Engineer: This site on COX assembly mitochondrial protein, from Pancrustacea, mixes exposed hydrophobic side chains with lysines and arginines. How does a binder cover the greasy parts while leaving those charges either paired or in water? Our candidate is a helical minibinder of 92 residues.

Target sequence: MAYQEEMSAHPEIPKPRLGREPTGDPKNPFGLGDPDDLRLRKVEKEIMIPMKMREKAKVEKCPEEVQAFTECCKLSSVAMVLYCRNENTKMKSCLTTWYNDEGFKKLCTDEYLKERAEYRRTGIKLKDMKKYLA

Starting binder: GNEEFFNEFQTSTHDEVLFDYFDKLLDKIKDKISEEQILEKLKDPEVQKAFFDVLEAFIKLQKSSGEDKEELFKEFMNKLNNFEEELLKGVQ

Co-folded model of the target and the binder:
């Protein structure tokens, strides 16, 4: 996708990260790695994908449990450490269920790899592009 | 101030990790102080300051890019220990 080229007319259009120039090498367009490589590094498997799963589960799978915990904390302030333990336990139980779901893990892994491929292809972080397109 | 920290705390995944540290702390001291006594202690401005110092240190740790993460974790644990000390101050 030639995303950055077609968006370049706007002064706020995201640019590749500082010091990242096109290399002319389709296997390493911005020195960030091969966009088509599907291998996962240890930090990606153990940290980045679990973080993505937790965030996606909080929004898409466990919103009611998250909301209940959040509302309890707002009402309780400093006392939340005592008053919101049940809500916290319910939220953690729901998140753990989805963290252990192999289908959900595959979904999040595929999405992570797609975003990584786009980053390697364009040099532009997804969150920077989301801020521009929002 | 305090509302700003709560908003950052409530909008991220680190809130459940921080709460786990509080759960462990409360379990550690459950034989030394009752829940009713803890609620009274939480009204004390020095205890409240210690609590918010823990929140502040945790937020700094979570925002770290990794270069100073070990030092920030030590600071967080120091604040957590201080909160424990403030809860137990004057308790028999």
């Amino acid at each position: 996708m030639a995303y950055q080229e077609e968006m370049s007319a706007h002064p706020e259009i995201p640019k590749p990260r500082l010091g990242r120039e096109p290399t002319g090498d389709p296997k390493n367009p911005f020195g960030l790695g091969d966009p088509d490589d599907l291998r996962l590094r240890k930090v990606e498997k153990e940290i980045m994908i679990p973080m993505k799963m937790r965030e996606k589960a909080k929004v898409e799978k466990c919103p009611e449990e998250v909301q209940a915990f959040t509302e309890c904390c707002k009402l309780s302030s400093v006392a939340m450490v005592l008053y919101c333990r049940n809500e916290n336990t319910k939220m953690k139980s729901c998140l753990t269920t989805w963290y252990n779901d192999e289908g959900f893990k595959k979904l999040c892994t595929d999405e992570y790899l797609k975003e990584r491929a786009e980053y390697r292809r364009t040099g532009i972080k997804l969150k920077d592009m989301k801020k521009y397109l929002a | 101030g305090n509302e700003e920290f709560f908003n950052e705390f409530q909008t991220s995944t680190h809130d459940e990790v921080l709460f786990d540290y509080f759960d462990k702390l409360l379990d550690k001291i459950k034989d030394k102080i009752s829940e009713e006594q803890i609620l009274e202690k939480l009204k004390d401005p020095e205890v409240q300051k210690a609590f918010f110092d823990v929140l502040e240190a945790f937020i700094k740790l979570q925002k770290s890019s990794g270069e100073d993460k070990e030092e920030l974790f030590k600071e967080f644990m120091n604040k957590l220990n201080n909160f424990e000390e403030e809860l137990l101050k004057g308790v028999q």

Analyst: We can compare substitutions one at a time against the working design, meaning the best binder up to that point. Every structure and every effect on binding here is a computer prediction, not a measurement.

Engineer: Binder Thr13 sits in a loop, touching target Glu55 and hydrogen bonding to it through both backbone and side chain. What does Thr13Val do?

Analyst: Computed binding stays about level, so threonine remains. Valine still touches Glu55, and its backbone hydrogen bond goes to target Arg54 instead. The hydroxyl appears dispensable.

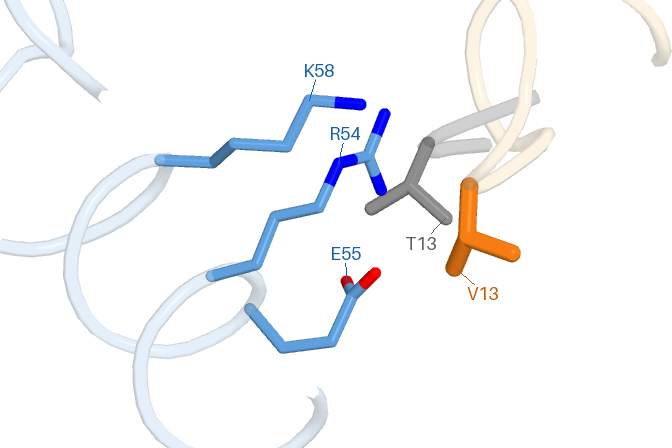
Thr13Val near target Arg54, Glu55 and Lys58, with the old side chain in gray, the new one in orange and target residues in blue. In every panel, a dashed line is a polar contact in that particular model; the description keeps to bonds found in a majority of the models.

Engineer: In the binder's third helix, Leu42 rests against target Val78 and Ala79. How does Leu42Trp fare?

Analyst: The modelled interaction gets weaker, and we keep leucine. This design cannot be placed reliably on the target, so its contacts offer no explanation. The indole may simply be too large for the space.

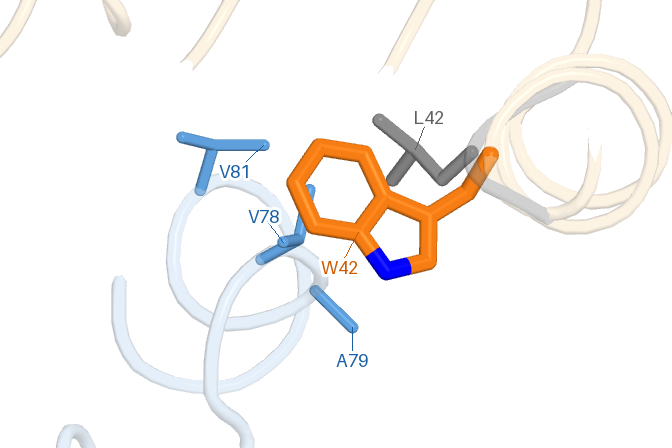
Leu42Trp, with the variant laid onto the earlier design's pose, beside target Val78, Ala79 and Val81.

Engineer: And Leu42His, facing the same target pair?

Analyst: Predicted binding is essentially unchanged, and leucine stays. Histidine keeps both contacts while the binder shifts, gaining some contacts, such as binder Phe22 with target Met80, and losing others, such as binder Phe52 with target Val78. A ring smaller than tryptophan's seems to be accommodated.

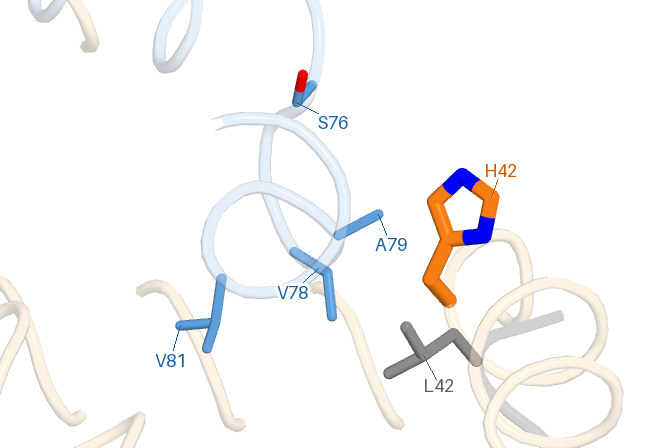
Leu42His beside target Ser76, Val78, Ala79 and Val81.

Engineer: Gln10, in the binder's first helix, lies against target Thr70. What happens with Gln10Leu?

Analyst: Computed binding goes up, and this becomes the working design. Leucine meets target Cys73 and Lys74, and elsewhere binder Asp27 gains a salt bridge to target Arg85. Cysteine and the hydrocarbon stem of lysine offer a fairly nonpolar surface, which probably suits leucine better than an amide.

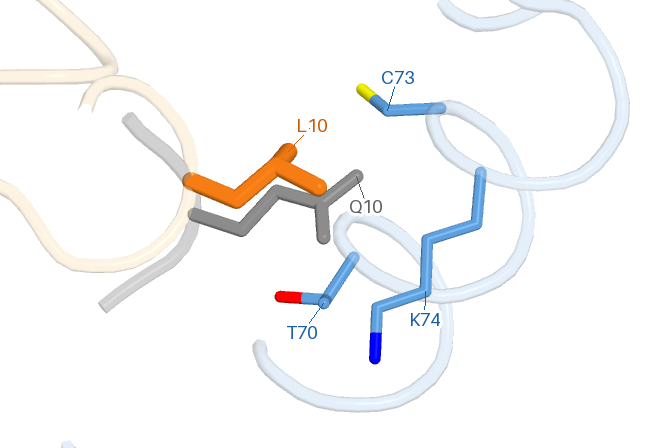
Gln10Leu with target Thr70, Cys73 and Lys74.

Engineer: Asp23, in the binder's second helix, forms a salt bridge with target Arg85. What about Asp23Tyr?

Analyst: That design is expected to be a weaker binder, so aspartate stays. Tyrosine leans on Arg85 and hydrogen bonds to its backbone, while binder Phe19 loses touch with target Val81 and Cys84. The new contacts apparently cannot repay a lost charge pair and a disturbed neighbour.

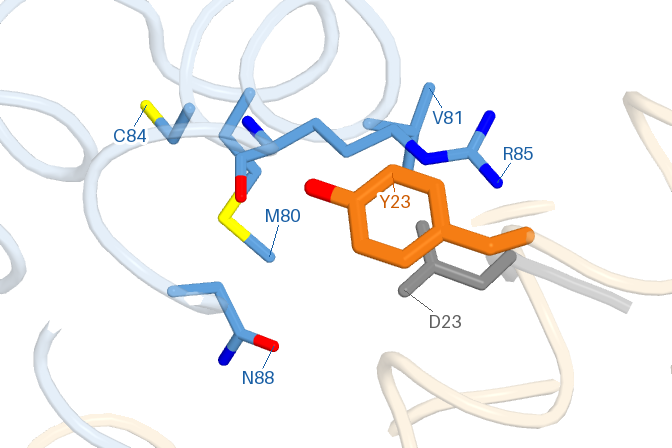
Asp23Tyr among target Met80, Val81, Cys84, Arg85 and Asn88.

Engineer: Back in the first helix, binder Phe6 touches target Cys73, Lys74, Ser77 and Met80. What comes of Phe6Ile?

Analyst: The modelled interaction gets stronger, and Ile6 joins Leu10 in the working design. Isoleucine keeps only Ser77 and Met80, but binder Phe9 and Leu10 now reach target Phe69. Some other contacts go, including binder Asp27's salt bridge. Perhaps the smaller side chain lets the helix settle more comfortably as a whole.

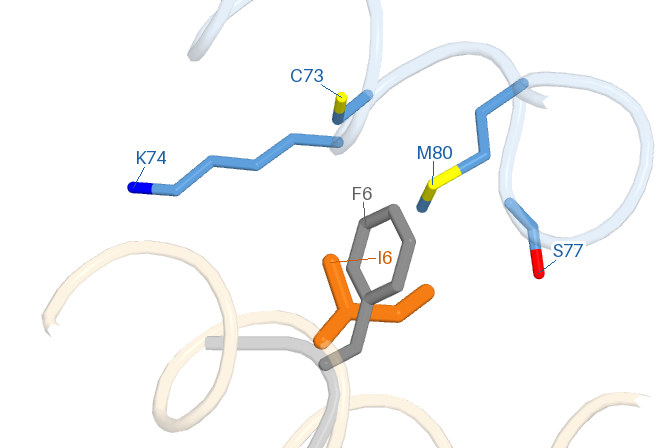
Phe6Ile, with the old binder laid onto the new pose, near target Cys73, Lys74, Ser77 and Met80.

Engineer: Binder Ser12, at the end of that helix, only grazes target Lys58. What does Ser12Asp give?

Analyst: No real change in computed binding, so serine is retained. Aspartate finds no lasting partner, and binder Asp15 moves its salt bridge from target Lys58 to Arg54. Adding an acid near basic residues seems to reshuffle the pairings without net gain.

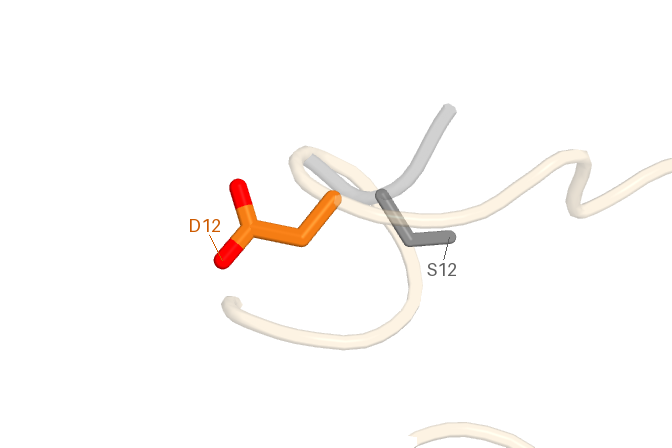
Ser12Asp, with no target residue close enough to be drawn.

Engineer: Phe19, in the binder's second helix, is surrounded by target Phe69, Met80, Val81, Cys84, Arg85 and Asn88. How does Phe19Asp compare?

Analyst: Computed binding goes down sharply, and phenylalanine stays. No dependable bound arrangement emerges. The likely cause is the loss of a large ring from a mostly nonpolar hollow, where a small charged group would be costly to bury.

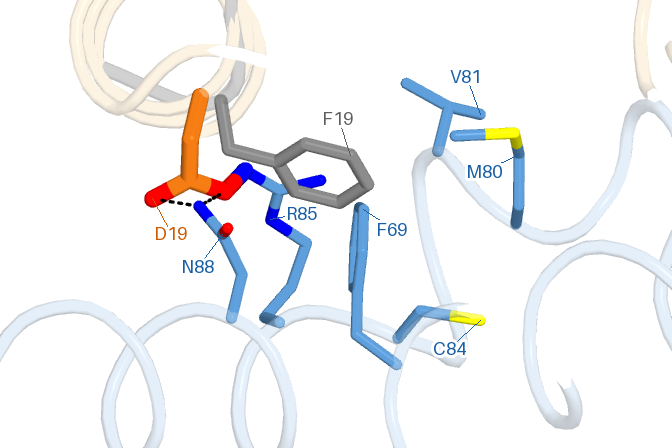
Phe19Asp with target Phe69, Met80, Val81, Cys84, Arg85 and Asn88.

Engineer: Binder Asp15 begins the second helix and makes a salt bridge to target Lys58. What follows from Asp15Pro?

Analyst: This is expected to be a stronger binder, and the working design takes on the proline. It trades the salt bridge for contact with target Phe69. Among other adjustments, binder Ile6, Phe9 and Phe19 pick up target Lys74, Met80 and Cys73, respectively. Proline often fits a helix's first turn, so it may steady the backbone while offering a compact nonpolar face to the aromatic ring.

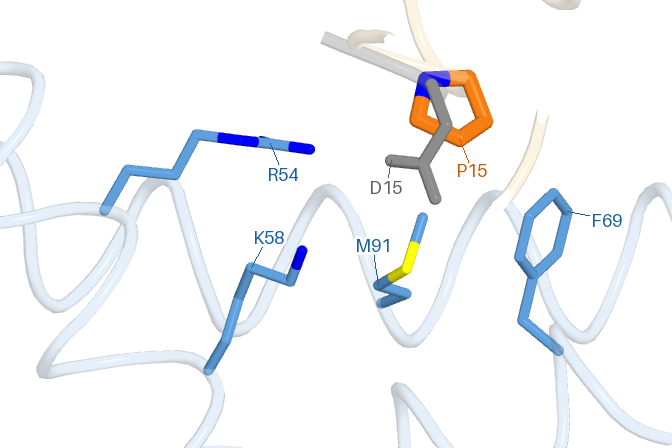
Asp15Pro near target Arg54, Lys58, Phe69 and Met91.

Engineer: In the third helix, binder Glu35 touches target Leu82 and pairs with target Arg85. And Glu35Asp?

Analyst: The modelled interaction holds steady, and we stay with glutamate. The shorter acid keeps Leu82 but drops the salt bridge, suggesting that this pairing adds little.

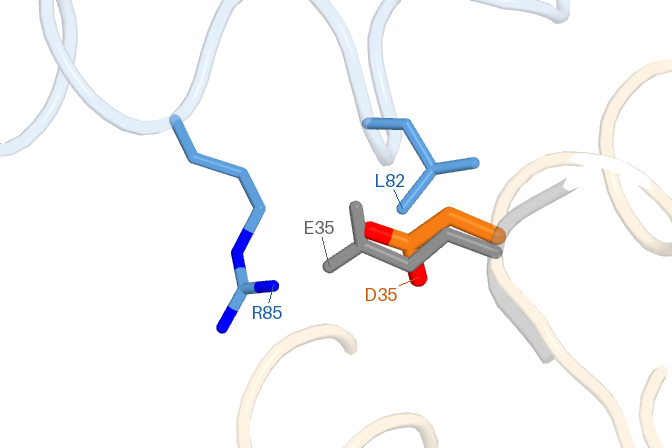
Glu35Asp beside target Leu82 and Arg85.

Engineer: Binder His14, in the loop before the second helix, lies against target Arg54. What is the effect of His14Gln?

Analyst: The two designs are expected to bind about equally, so histidine remains. Glutamine lies against the same arginine, so that contact does not seem to need a ring.

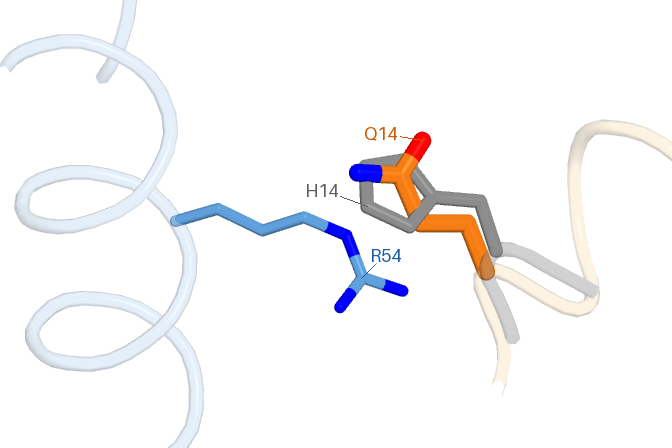
His14Gln next to target Arg54.

Engineer: Glu16, in the binder's second helix, has a salt bridge to target Arg54 and touches target Lys92. What does Glu16Thr do?

Analyst: Computed binding goes down, and glutamate is kept. Threonine hydrogen bonds to Arg54 and contacts target Asn88 and Lys92. Between two basic side chains, a neutral hydroxyl is probably a poor replacement for a negative charge.

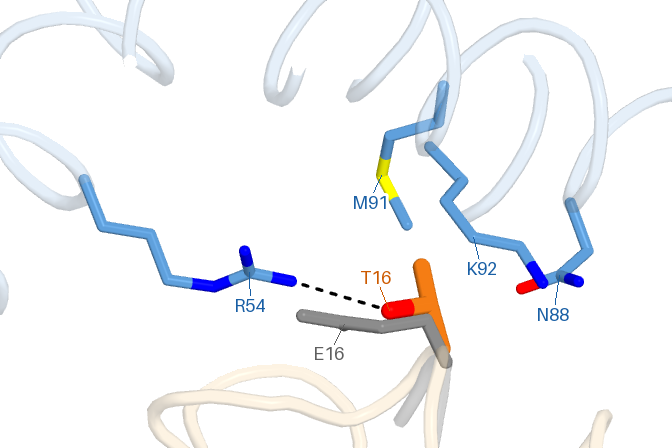
Glu16Thr among target Arg54, Asn88, Met91 and Lys92.

Engineer: Binder Phe19 now contacts target Phe69, Cys73, Met80, Cys84, Arg85 and Asn88. How does Phe19Asn turn out?

Analyst: The modelled interaction gets much weaker, leaving the working design as it is. Of those partners, asparagine retains just Phe69 and Asn88. Since a neutral amide also fares badly, aspartate's charge is unlikely to be the whole story. Both lack the ring's size and nonpolar surface.

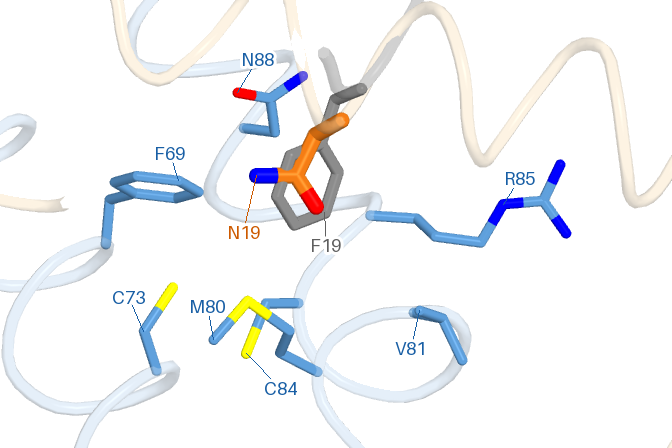
Phe19Asn with target Phe69, Cys73, Met80, Val81, Cys84, Arg85 and Asn88.

Engineer: Returning to binder Glu16, between target Arg54 and Lys92, what about Glu16Tyr?

Analyst: A weaker binder is expected, so glutamate stays. Tyrosine lies along target Met91, Lys92 and Leu95 but gives up Arg54, and binder Ile6, Phe9 and Phe19 also shed contacts. As with threonine, the missing salt bridge is a plausible cause.

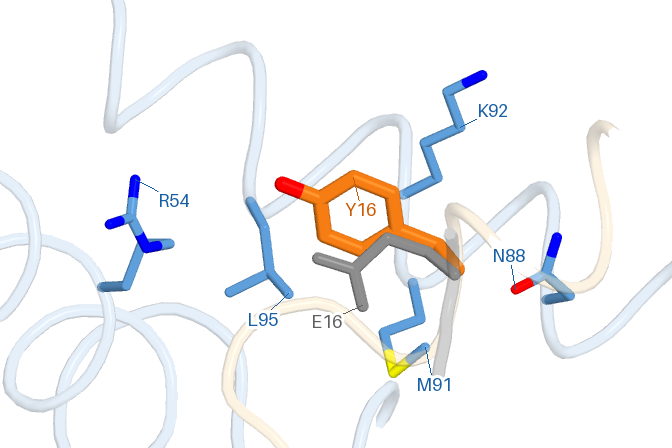
Glu16Tyr near target Arg54, Asn88, Met91, Lys92 and Leu95.

Engineer: A turn further along, binder Asp20 forms a salt bridge with target Lys92. What happens with Asp20Gln?

Analyst: Computed binding hardly moves, and the substitution is not carried forward. Glutamine makes only glancing contact with the lysine. This charge pair seems to matter less than the one at binder position 16.

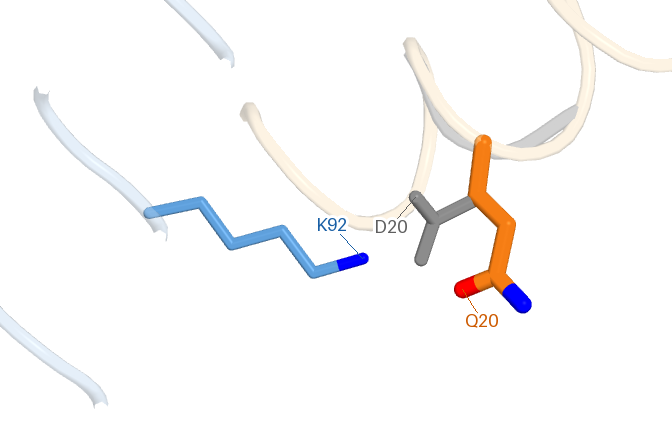
Asp20Gln beside target Lys92.

Engineer: And His14Asn, where the binder's loop histidine touches target Arg54?

Analyst: Predicted binding is much the same, so histidine stays. Asparagine keeps the contact and adds a hydrogen bond to the arginine. That bond may merely replace one with water.

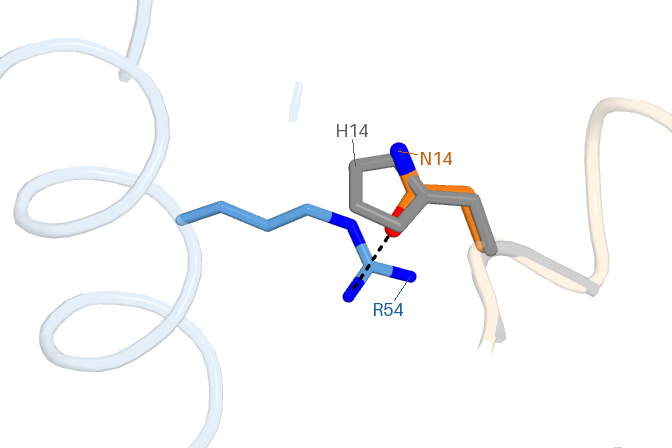
His14Asn next to target Arg54.

Engineer: Gly1, at the binder's amino terminus, has no persistent partner on the target. What does Gly1Gln give?

Analyst: The modelled interaction is about as strong as before, and glycine remains. Glutamine does not engage the target either, which probably explains the result.

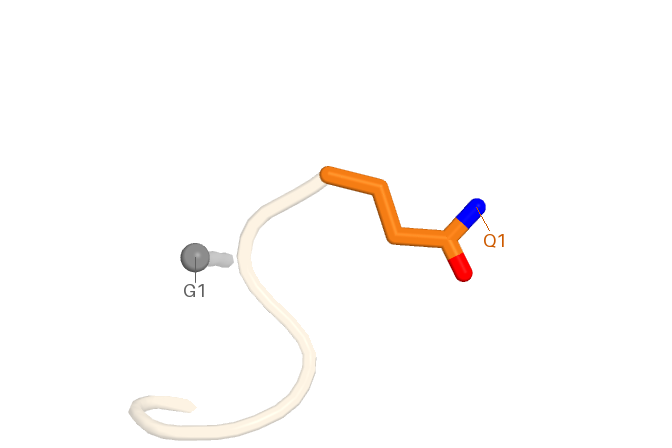
Gly1Gln, with the old binder laid onto the new pose and no target residue near enough to be drawn.

Engineer: Binder Pro15 sits against target Phe69 at the start of the second helix. How does Pro15Trp compare?

Analyst: Computed binding goes down steeply, so we keep proline. Tryptophan reaches target Lys58, Val66, Phe69 and Met91, but binder Leu10 loses target Phe69, and binder Phe19 loses target Cys73. The bulky ring may crowd those residues out of position, and any backbone benefit of proline is gone. Touching more of the target need not mean fitting it better.

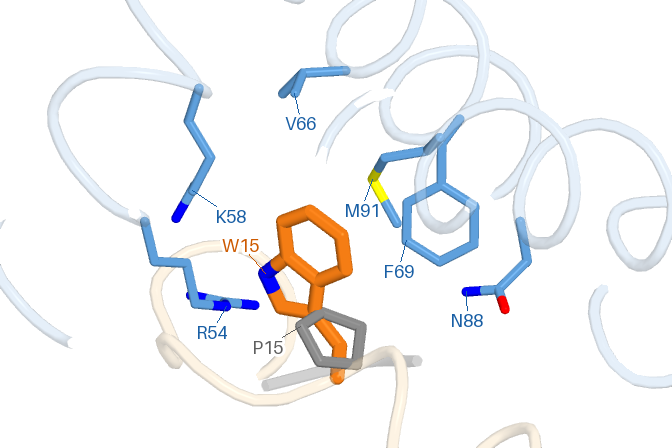
Pro15Trp among target Arg54, Lys58, Val66, Phe69, Asn88 and Met91.

Engineer: Which design is best overall?

Analyst: Phe6Ile+Gln10Leu+Asp15Pro. It is expected to be a far stronger binder than the start, and its interface is predicted with confidence.

Its sequence: GNEEFINEFLTSTHPEVLFDYFDKLLDKIKDKISEEQILEKLKDPEVQKAFFDVLEAFIKLQKSSGEDKEELFKEFMNKLNNFEEELLKGVQ

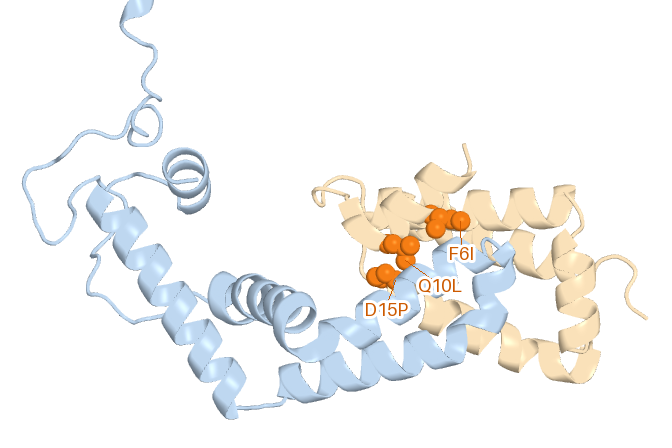
The whole final complex, with the target in pale blue, the binder in pale orange and the side chains of Phe6Ile+Gln10Leu+Asp15Pro as orange spheres.

Engineer: So what does this target want from a binder?

Analyst: The predictions favor a nonpolar centre built on binder Phe19, set among target Phe69, Cys73, Met80 and Cys84. Around it they favor modestly sized nonpolar side chains on the binder: isoleucine at 6, leucine at 10 and proline at 15. Binder Leu42, Phe51 and Phe52 cover target Val78, while binder Leu26, Ile38 and Leu39 cover target Leu82, though of these only position 42 is varied here.

For the target's charges, they favor binder acids at 16 and 23, paired with target Arg54 and Arg85. The salt bridges from binder positions 20 and 35 each look dispensable, and positions 1, 12, 13 and 14 tolerate the substitutions tried. The things to avoid in the binder, on these predictions, are small polar residues at 19, tryptophan at 15 or 42, and trading the acids at 16 or 23 for neutral contacts.